# Fitting a nanobody to the helical face of a DUF1841 protein

The chemical problem at this site was to cover exposed leucine, isoleucine and methionine side chains while accommodating the glutamates and amides around them. Burying hydrocarbon is generally favorable, but a polar group stripped of water needs a new partner. The target was a bacterial DUF1841 family protein, possibly a single domain of it, and the binder was a nanobody.

Target sequence: MKKYDPHTAPVPEDWNLLDEAERIELIKRYHKKARVKLPNATLHAGIHTGVENQIAMGDETPVARTIERLLDEGLDRHDALHAVGAALAHHIHAIMANPETAPGEDAYYQELEALTARKWRES

Starting nanobody: QVQLVESGGGLVQPGGSLRLSCAASGFFFDLSILNWYRQVPGQGLEWVTSIDFEGDTKYADSVKGRFTVSRDNPKSTVSLQMNSLKPEDTGVYYCMAVDFLKPEFHHWGQGTQVTVSS

Here is the predicted structure of the unmutated complex.
């Protein structure tokens, strides 16, 4: 796999053959070519990578079904990735701010259950 | 395969120092949040310190000023310098990585024993 486009799900078998550094670099190249201005490009690519990894694991996380639901509600795939990515970023920042009392991943998954296309478009 | 392997534990007298190290492999270390926990005899698992991927550190009140956490991204290691050790610091010390690139966010080491005793 030589090119990443968030509008088209990567084939899981091709994606799983890449290591995480390679996945991050592909996603950074996408944002650079699209001229997206990012204050922390590596973290943003890491968030995308995390969400894509969770999708590729299928039913092991609720992320794939959340993406499918957001698509059914009318988001394109890139917007659905950003909606899930915002929830993941919120979870990561909560851990960084208060590591002693950091929530587990269940809090992240609960935030995913509350996502809707309408809420994302209004934000 | 994800691995975290702690080393550097041992027996030390009160007031002494130890340096723990945790060698990591199998995940993208540079975006992880690294933690040290300890299991003190007769108590639950206790958070000791964290260092995030921006290099910012946080410490439990009981260890502030005595312990220093650091990370070396090129070597995929996190270290814990423990100075002015007290008997209440005795326990099994675990490193833990928060890794949001995996479906299971938490990776734990096997632990290393620290014993502070005369």
């Amino acid at each position: 796999m030589k090119k990443y486009d968030p509008h088209t799900a990567p084939v899981p078998e091709d994606w799983n053959l890449l290591d995480e550094a390679e996945r991050i670099e592909l996603i950074k190249r996408y944002h650079k070519k699209a001229r997206v201005k990012l204050p922390n490009a590596t973290l943003h690519a890491g968030i995308h990578t995390g969400v894509e990894n969770q999708i590729a694991m299928g039913d092991e996380t609720p992320v794939a079904r959340t993406i499918e639901r957001l698509l059914d509600e009318g988001l394109d795939r890139h917007d659905a990735l950003h909606a899930v990515g915002a929830a993941l970023a919120h979870h990561i920042h909560a851990i960084m701010a208060n590591p002693e009392t950091a929530p587990g991943e269940d809090a992240y998954y609960q935030e995913l259950e509350a996502l809707t296309a309408r809420k994302w478009r209004e934000s | 395969q994800v691995q975290l392997v702690e080393s550097g534990g041992g027996l030390v007298q009160p007031g002494g120092s130890l340096r723990l190290s945790c060698a990591a492999s199998g995940f993208f270390f540079d975006l992880s949040i690294l933690n040290w926990y300890r299991q003190v005899p007769g108590q639950g698992l206790e958070w000791v310190t964290s260092i995030d991927f921006e290099g910012d550190t946080k410490y439990a009140d009981s260890v502030k000023g005595r312990f220093t956490v650091s990370r070396d991204n090129p070597k995929s290691t996190v270290s814990l310098q423990m100075n002015s050790l007290k008997p209440e610091d005795t326990g099994v010390y675990y490193c833990m990585a928060v890794d949001f690139l995996k479906p299971e966010f938490h990776h734990w080491g096997q632990g290393t024993q620290v014993t502070v005793s005369s």

All structures were modelled, and every effect on binding was a computational judgment of the predicted interface, with nothing measured. Numbering ran sequentially along each chain, without an antibody scheme. Substitutions were always in the nanobody, and each variant was built on and compared with the template, the best design up to that point.

## CDR3 and the target helices

The first variant was L31F+F100W+L101W. In CDR1, L31 had rested on target T42 and L43. In CDR3, F100 had lain against target G46, I47, L88 and I92, while L101 met target E20, G46 and T49 and hydrogen-bonded through its backbone to target N53. The variant was predicted to bind far worse and could not be placed reliably. Enlarging three already packed side chains may have overfilled the site.

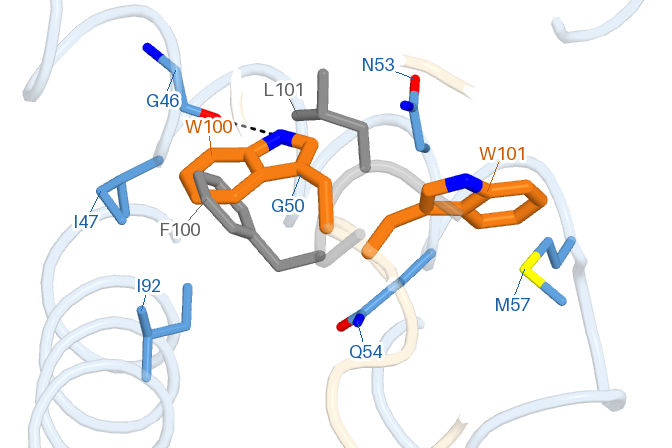
F100W and L101W near target G46, I47, N53 and I92, with old side chains gray, new ones orange and target residues blue. Dashes in these pictures mark polar contacts in a single prediction; the description keeps to bonds found in a majority of the models.

P103G removed a CDR3 proline that had leaned on target M57. This variant outperformed the template in silico and replaced it. The glycine only grazed target Q54, M57, E105 and Y109, but nearby binder F105 gained a backbone hydrogen bond to target E105. Proline's ring restricts the backbone, so removing it probably let the loop settle into a better fit.

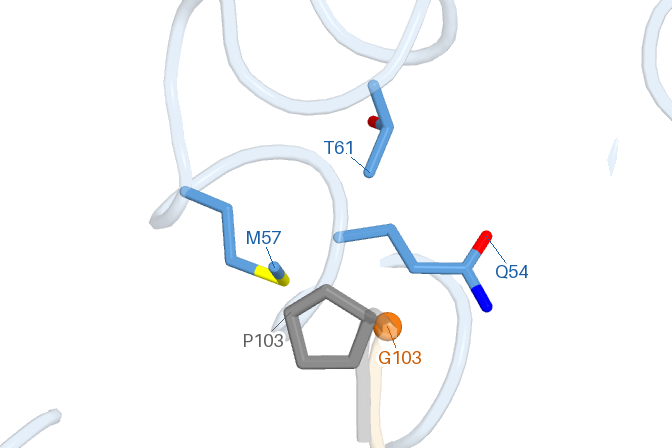
P103G beside target Q54, M57 and T61.

In F27Y+K58Y+F105N, the original F27 had scarcely reached target E20, and K58 had hydrogen-bonded to the backbone of target M96 while contacting target A97 and P99. Binder F105 had nestled among target L88, H91, E105 and Y108. The variant was expected to be a much weaker binder, and its position on the target was uncertain. Trading that ring for a small amide was a plausible cause, though it was not isolated.

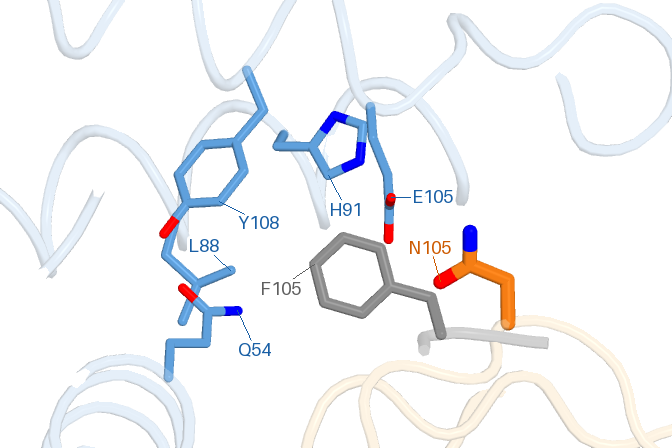
F105N among target L88, H91, E105 and Y108.

F27N+G103V+F105K changed the same peripheral F27 and well-packed F105, along with the lightly contacting G103. Predicted binding fell sharply, and no dependable arrangement emerged. Lysine might have put a charge against target L88, and branched valine might have restricted the loop again.

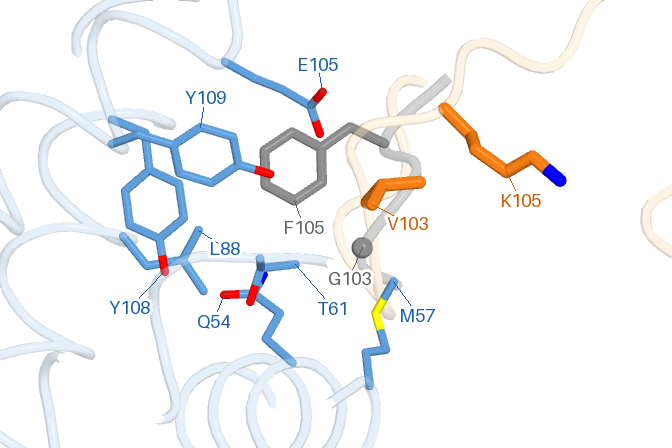
F105K and G103V near target Q54, M57, L88 and Y108.

## The CDR2 edge and the flanks of CDR3

K58H+V98I+E104K replaced the lysine bonded to the target M96 backbone, a valine that by then only brushed target I95, and a glutamate just within reach of target E105. The variant was predicted to bind better and became the template.

H58 lost the hydrogen bond but still met target P99, I98 sat firmly on target I95, and K104 lay against target E105. Binder H106 also gained a hydrogen bond to the backbone of target P103. Fuller hydrophobic packing and a positive charge beside a glutamate both made chemical sense, but no single substitution could be credited.

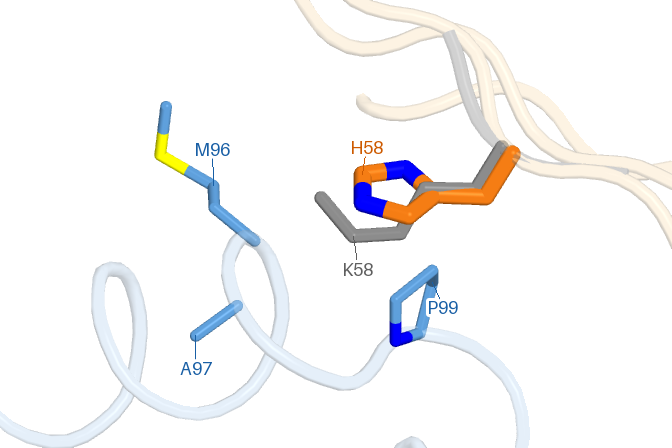
K58H near target M96, A97 and P99.

G55D altered a CDR2 glycine that had no persistent contact with the target. Predicted binding was essentially unchanged, so the template stayed. The aspartate found no partner either, and presumably remained in water.

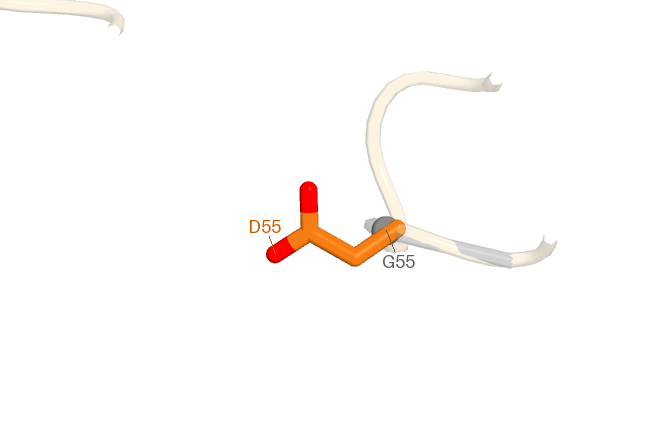
G55D, with no target residue close enough to be drawn.

F27I+I98L+F105I changed the marginal F27, the I98 on target I95, and the F105 ring beside target L88 and Y108. It underperformed badly in silico. I27 had no lasting contact and L98 still met target I95, but I105 only skimmed target Q54, L88, H91 and E105. Contacts shifted elsewhere too, with binder F28 losing its backbone bond to target E20. The thinner packing at binder position 105 suggested that a hydrophobic side chain there also needed a ring's reach and shape.

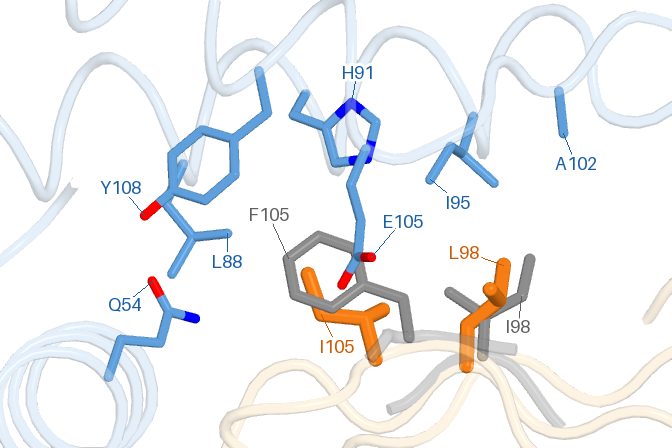
F105I and I98L near target L88, H91, I95 and Y108.

## CDR1 and the patch around target M96

F28Y added a hydroxyl to a ring that had covered target A21 and I24, in a residue whose backbone bonded to target E20. The variant performed about as well as the template in silico and was not adopted. Tyrosine kept those interactions and also rested on target E20, suggesting room for the hydroxyl but little reward.

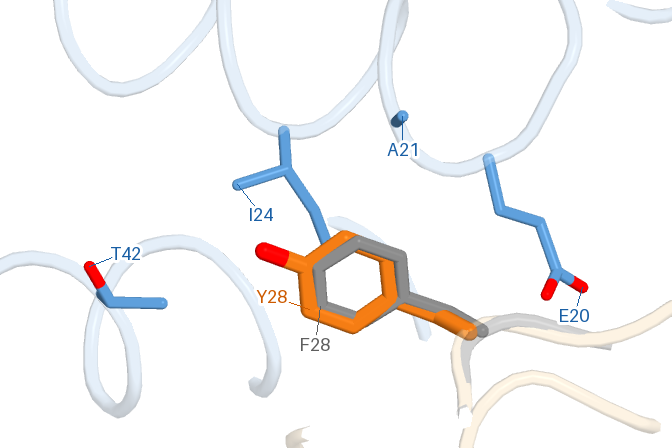
F28Y beside target E20, A21 and I24.

D52N neutralized an aspartate lying against target M96. It was predicted to bind about equally well, and D52 was retained. The similarly shaped asparagine made the same contact, so charge seemed to matter little here.

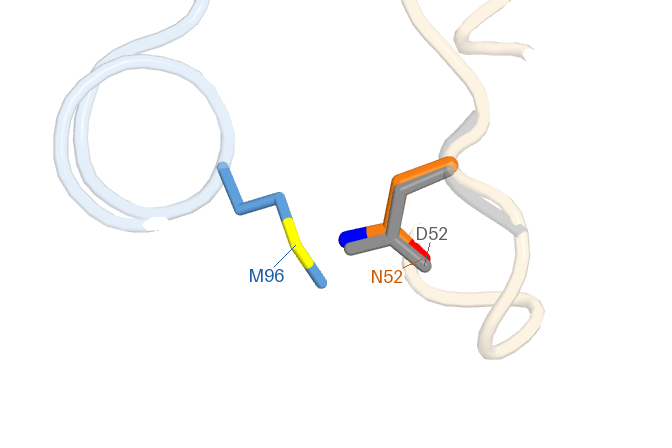
D52N next to target M96.

I33L+F53Y+I98S involved two isoleucines on target I95 and a phenylalanine spanning target L43, I92 and M96. A far weaker binder was predicted, with no trustworthy placement. Serine would have covered less of target I95, and tyrosine might have brought an unpaired hydroxyl into nonpolar surroundings. Their effects could not be separated from that of leucine's different branching.

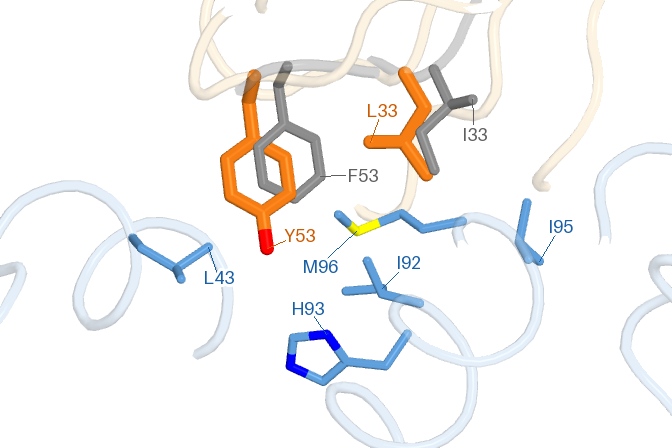
F53Y and I33L near target L43, I92, I95 and M96.

Before S50W+E54I+F105H, S50 had contacted target P99, E54 had contacted target M96, and F105 had occupied its site by target L88 and Y108. This variant was predicted to bind much worse, and the modelled complex was unreliable. Tryptophan may have been too bulky for a serine's space, or histidine too polar to replace phenylalanine.

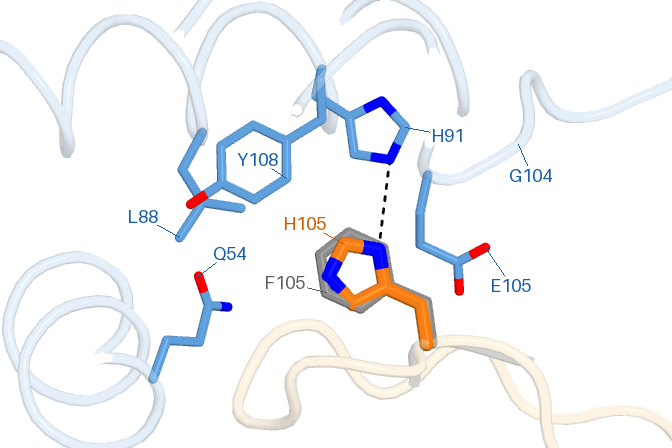
F105H among target L88, H91, E105 and Y108.

F28I+L31P+S50P replaced the ring on target A21 and I24, the leucine on target T42 and L43, and the serine on target P99. It fell far below the template in silico. The nanobody shifted, leaving I28 on target E20, P31 on target I24 and P50 without a stable partner. Binder Y37 gained a hydrogen bond to the target M96 backbone, evidently too little compensation. The prolines may have distorted the backbone that positioned CDR1 and CDR2.

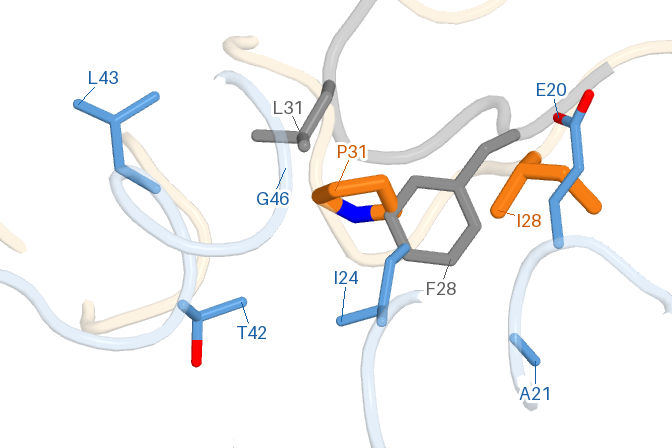
L31P and F28I near target E20, I24, T42 and L43.

## The lysines of CDR3

K102G removed a lysine that had formed a salt bridge with target E20 and a backbone hydrogen bond with target Q54. The variant was expected to be a comparable binder, and the template was kept. Glycine made only faint contact with target Q54, and binder F28 lost its bond to target E20. However, binder D99 was no longer close to that glutamate, so relief of repulsion may have offset the losses.

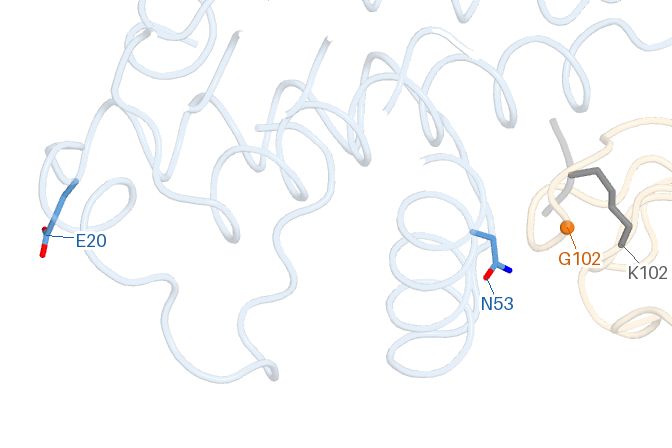
K102G near target E20 and N53.

K104G removed the lysine resting on target E105. It was predicted to bind far worse, and no convincing complex was obtained. That one contact hardly explained so large a drop, especially as earlier templates had carried glutamate here. A glycine at this particular point, directly after binder G103, may have left the loop too loose to present binder F105.

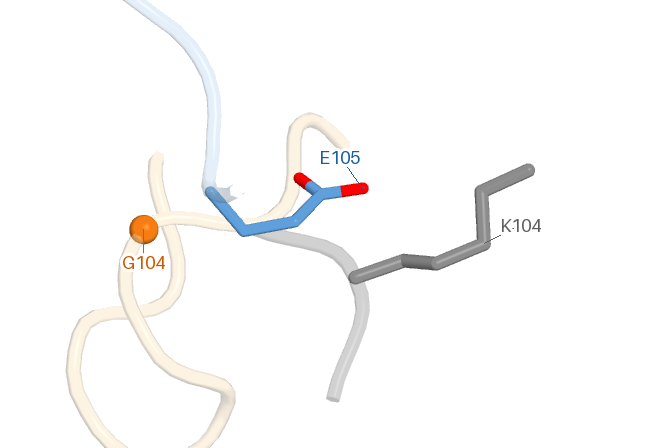
K104G near target E105, with the variant laid onto the template's pose.

## Around the rim of the site

D52S shortened the aspartate lying on target M96. Predicted binding held about level, and the substitution was not carried forward. Serine barely reached the methionine, implying that this contact contributed little.

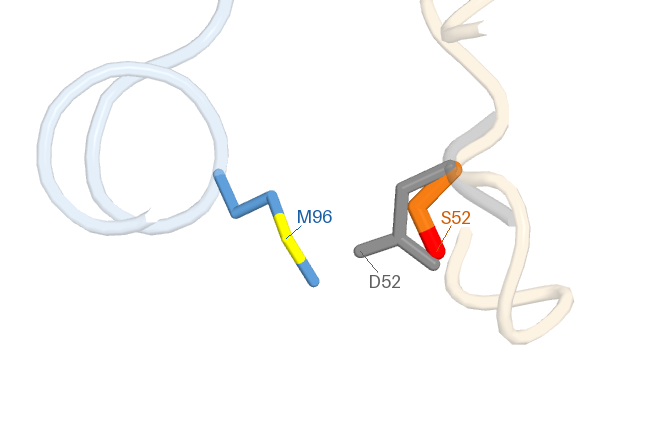
D52S beside target M96.

F28Y+D52N+H106D revisited the ring on target A21 and I24 and the aspartate on target M96. It also replaced H106, which had hydrogen-bonded to the backbone of target A102 and P103 and contacted target G104. The variant roughly matched the template in silico without displacing it. Y28 and N52 preserved the old contacts, whereas D106 lost the histidine's bonds and sat near the like charge of target E105. The contacts did not explain why this was tolerated.

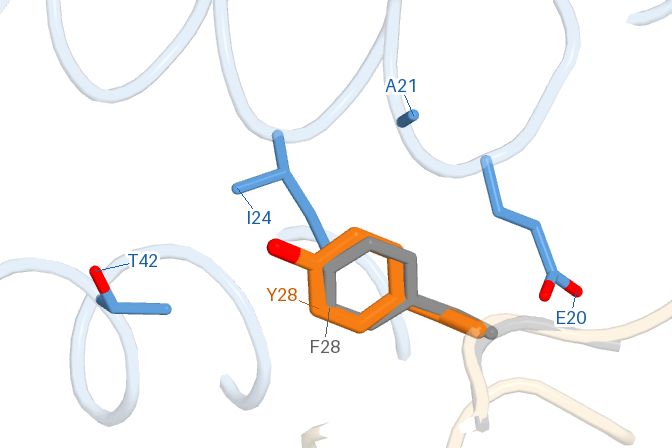
F28Y near target E20, A21, I24 and T42.

In F28L+F53N+L101F, the original F28 had covered target A21 and I24, F53 had spanned target L43, I92 and M96, and L101 had fitted against target E20 and T49. The variant was expected to be a far weaker binder, and its orientation was left in doubt. Losing two rings probably reduced nonpolar burial, while the new one may have crowded the helix carrying target T49.

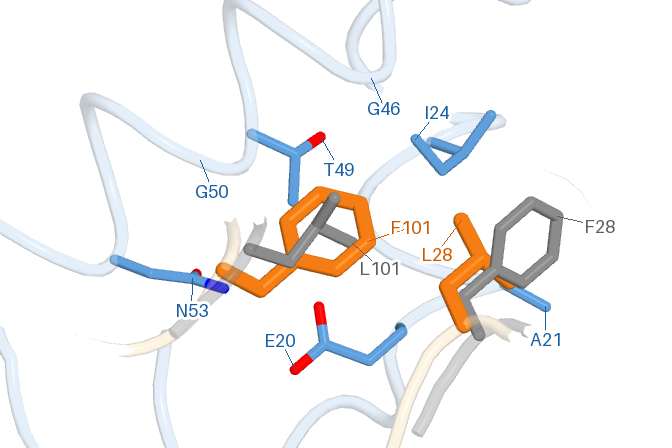
L101F and F28L near target E20, I24, G46 and T49.

I33V+D52S+H58S shortened side chains that had rested on target I95, M96 and P99, respectively. It underperformed by a wide margin in silico. S52 still met target M96, but V33 and S58 made only glancing contacts, and binder H106 lost contact with target G104. Since D52S alone had been neutral, reduced coverage at binder position 33 or 58 was the likelier cause.

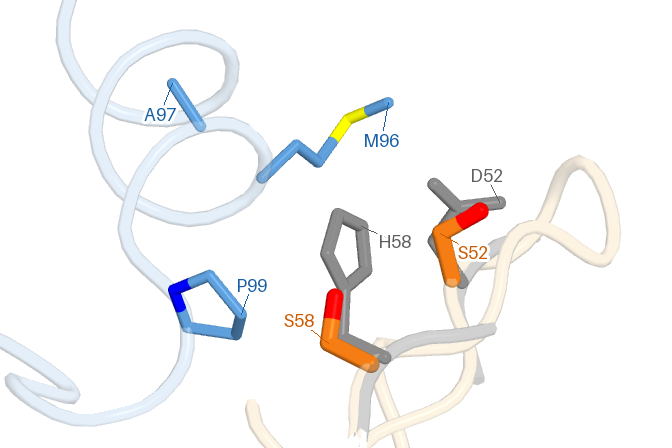
H58S and D52S near target M96, A97 and P99.

## The interface as a whole

The best design carried K58H+V98I+P103G+E104K. It was predicted to bind far better than the starting nanobody, with a confidently modelled interface in which binder G103 made a backbone hydrogen bond to target Y109.

Final nanobody: QVQLVESGGGLVQPGGSLRLSCAASGFFFDLSILNWYRQVPGQGLEWVTSIDFEGDTHYADSVKGRFTVSRDNPKSTVSLQMNSLKPEDTGVYYCMAIDFLKGKFHHWGQGTQVTVSS

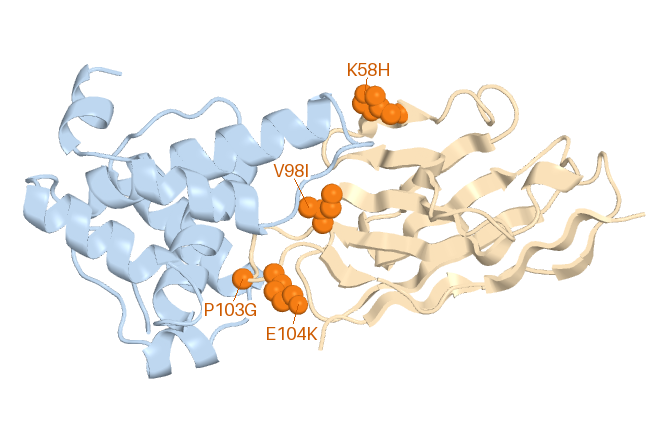
The final complex, with the target pale blue, the nanobody pale orange and side chains differing from the start as orange spheres.

The predictions favored a closely fitted hydrophobic center. Binder F53 and F100 covered the surface formed by target L43, L88, I92 and M96, with isoleucines at binder positions 33 and 98 on target I95. Binder F105 supplied a nonpolar ring beside target H91 and Y108, and every variant replacing it fared much worse. Binder L31 and L101 filled in beside target L43 and T49. These preferences rested on combined substitutions, so individual contributions remained uncertain.

Single substitutions gave firmer guidance. In CDR3, the predictions favored glycine over proline at position 103 but lysine over glycine at 104. Binder position 28 accepted phenylalanine or tyrosine, position 52 accepted several small polar residues, and G55D and K102G made little difference. The changes to avoid, on this computed evidence, were shrinking or adding polarity to the central hydrophobic residues, enlarging several packed side chains together, and introducing prolines at binder positions 31 and 50.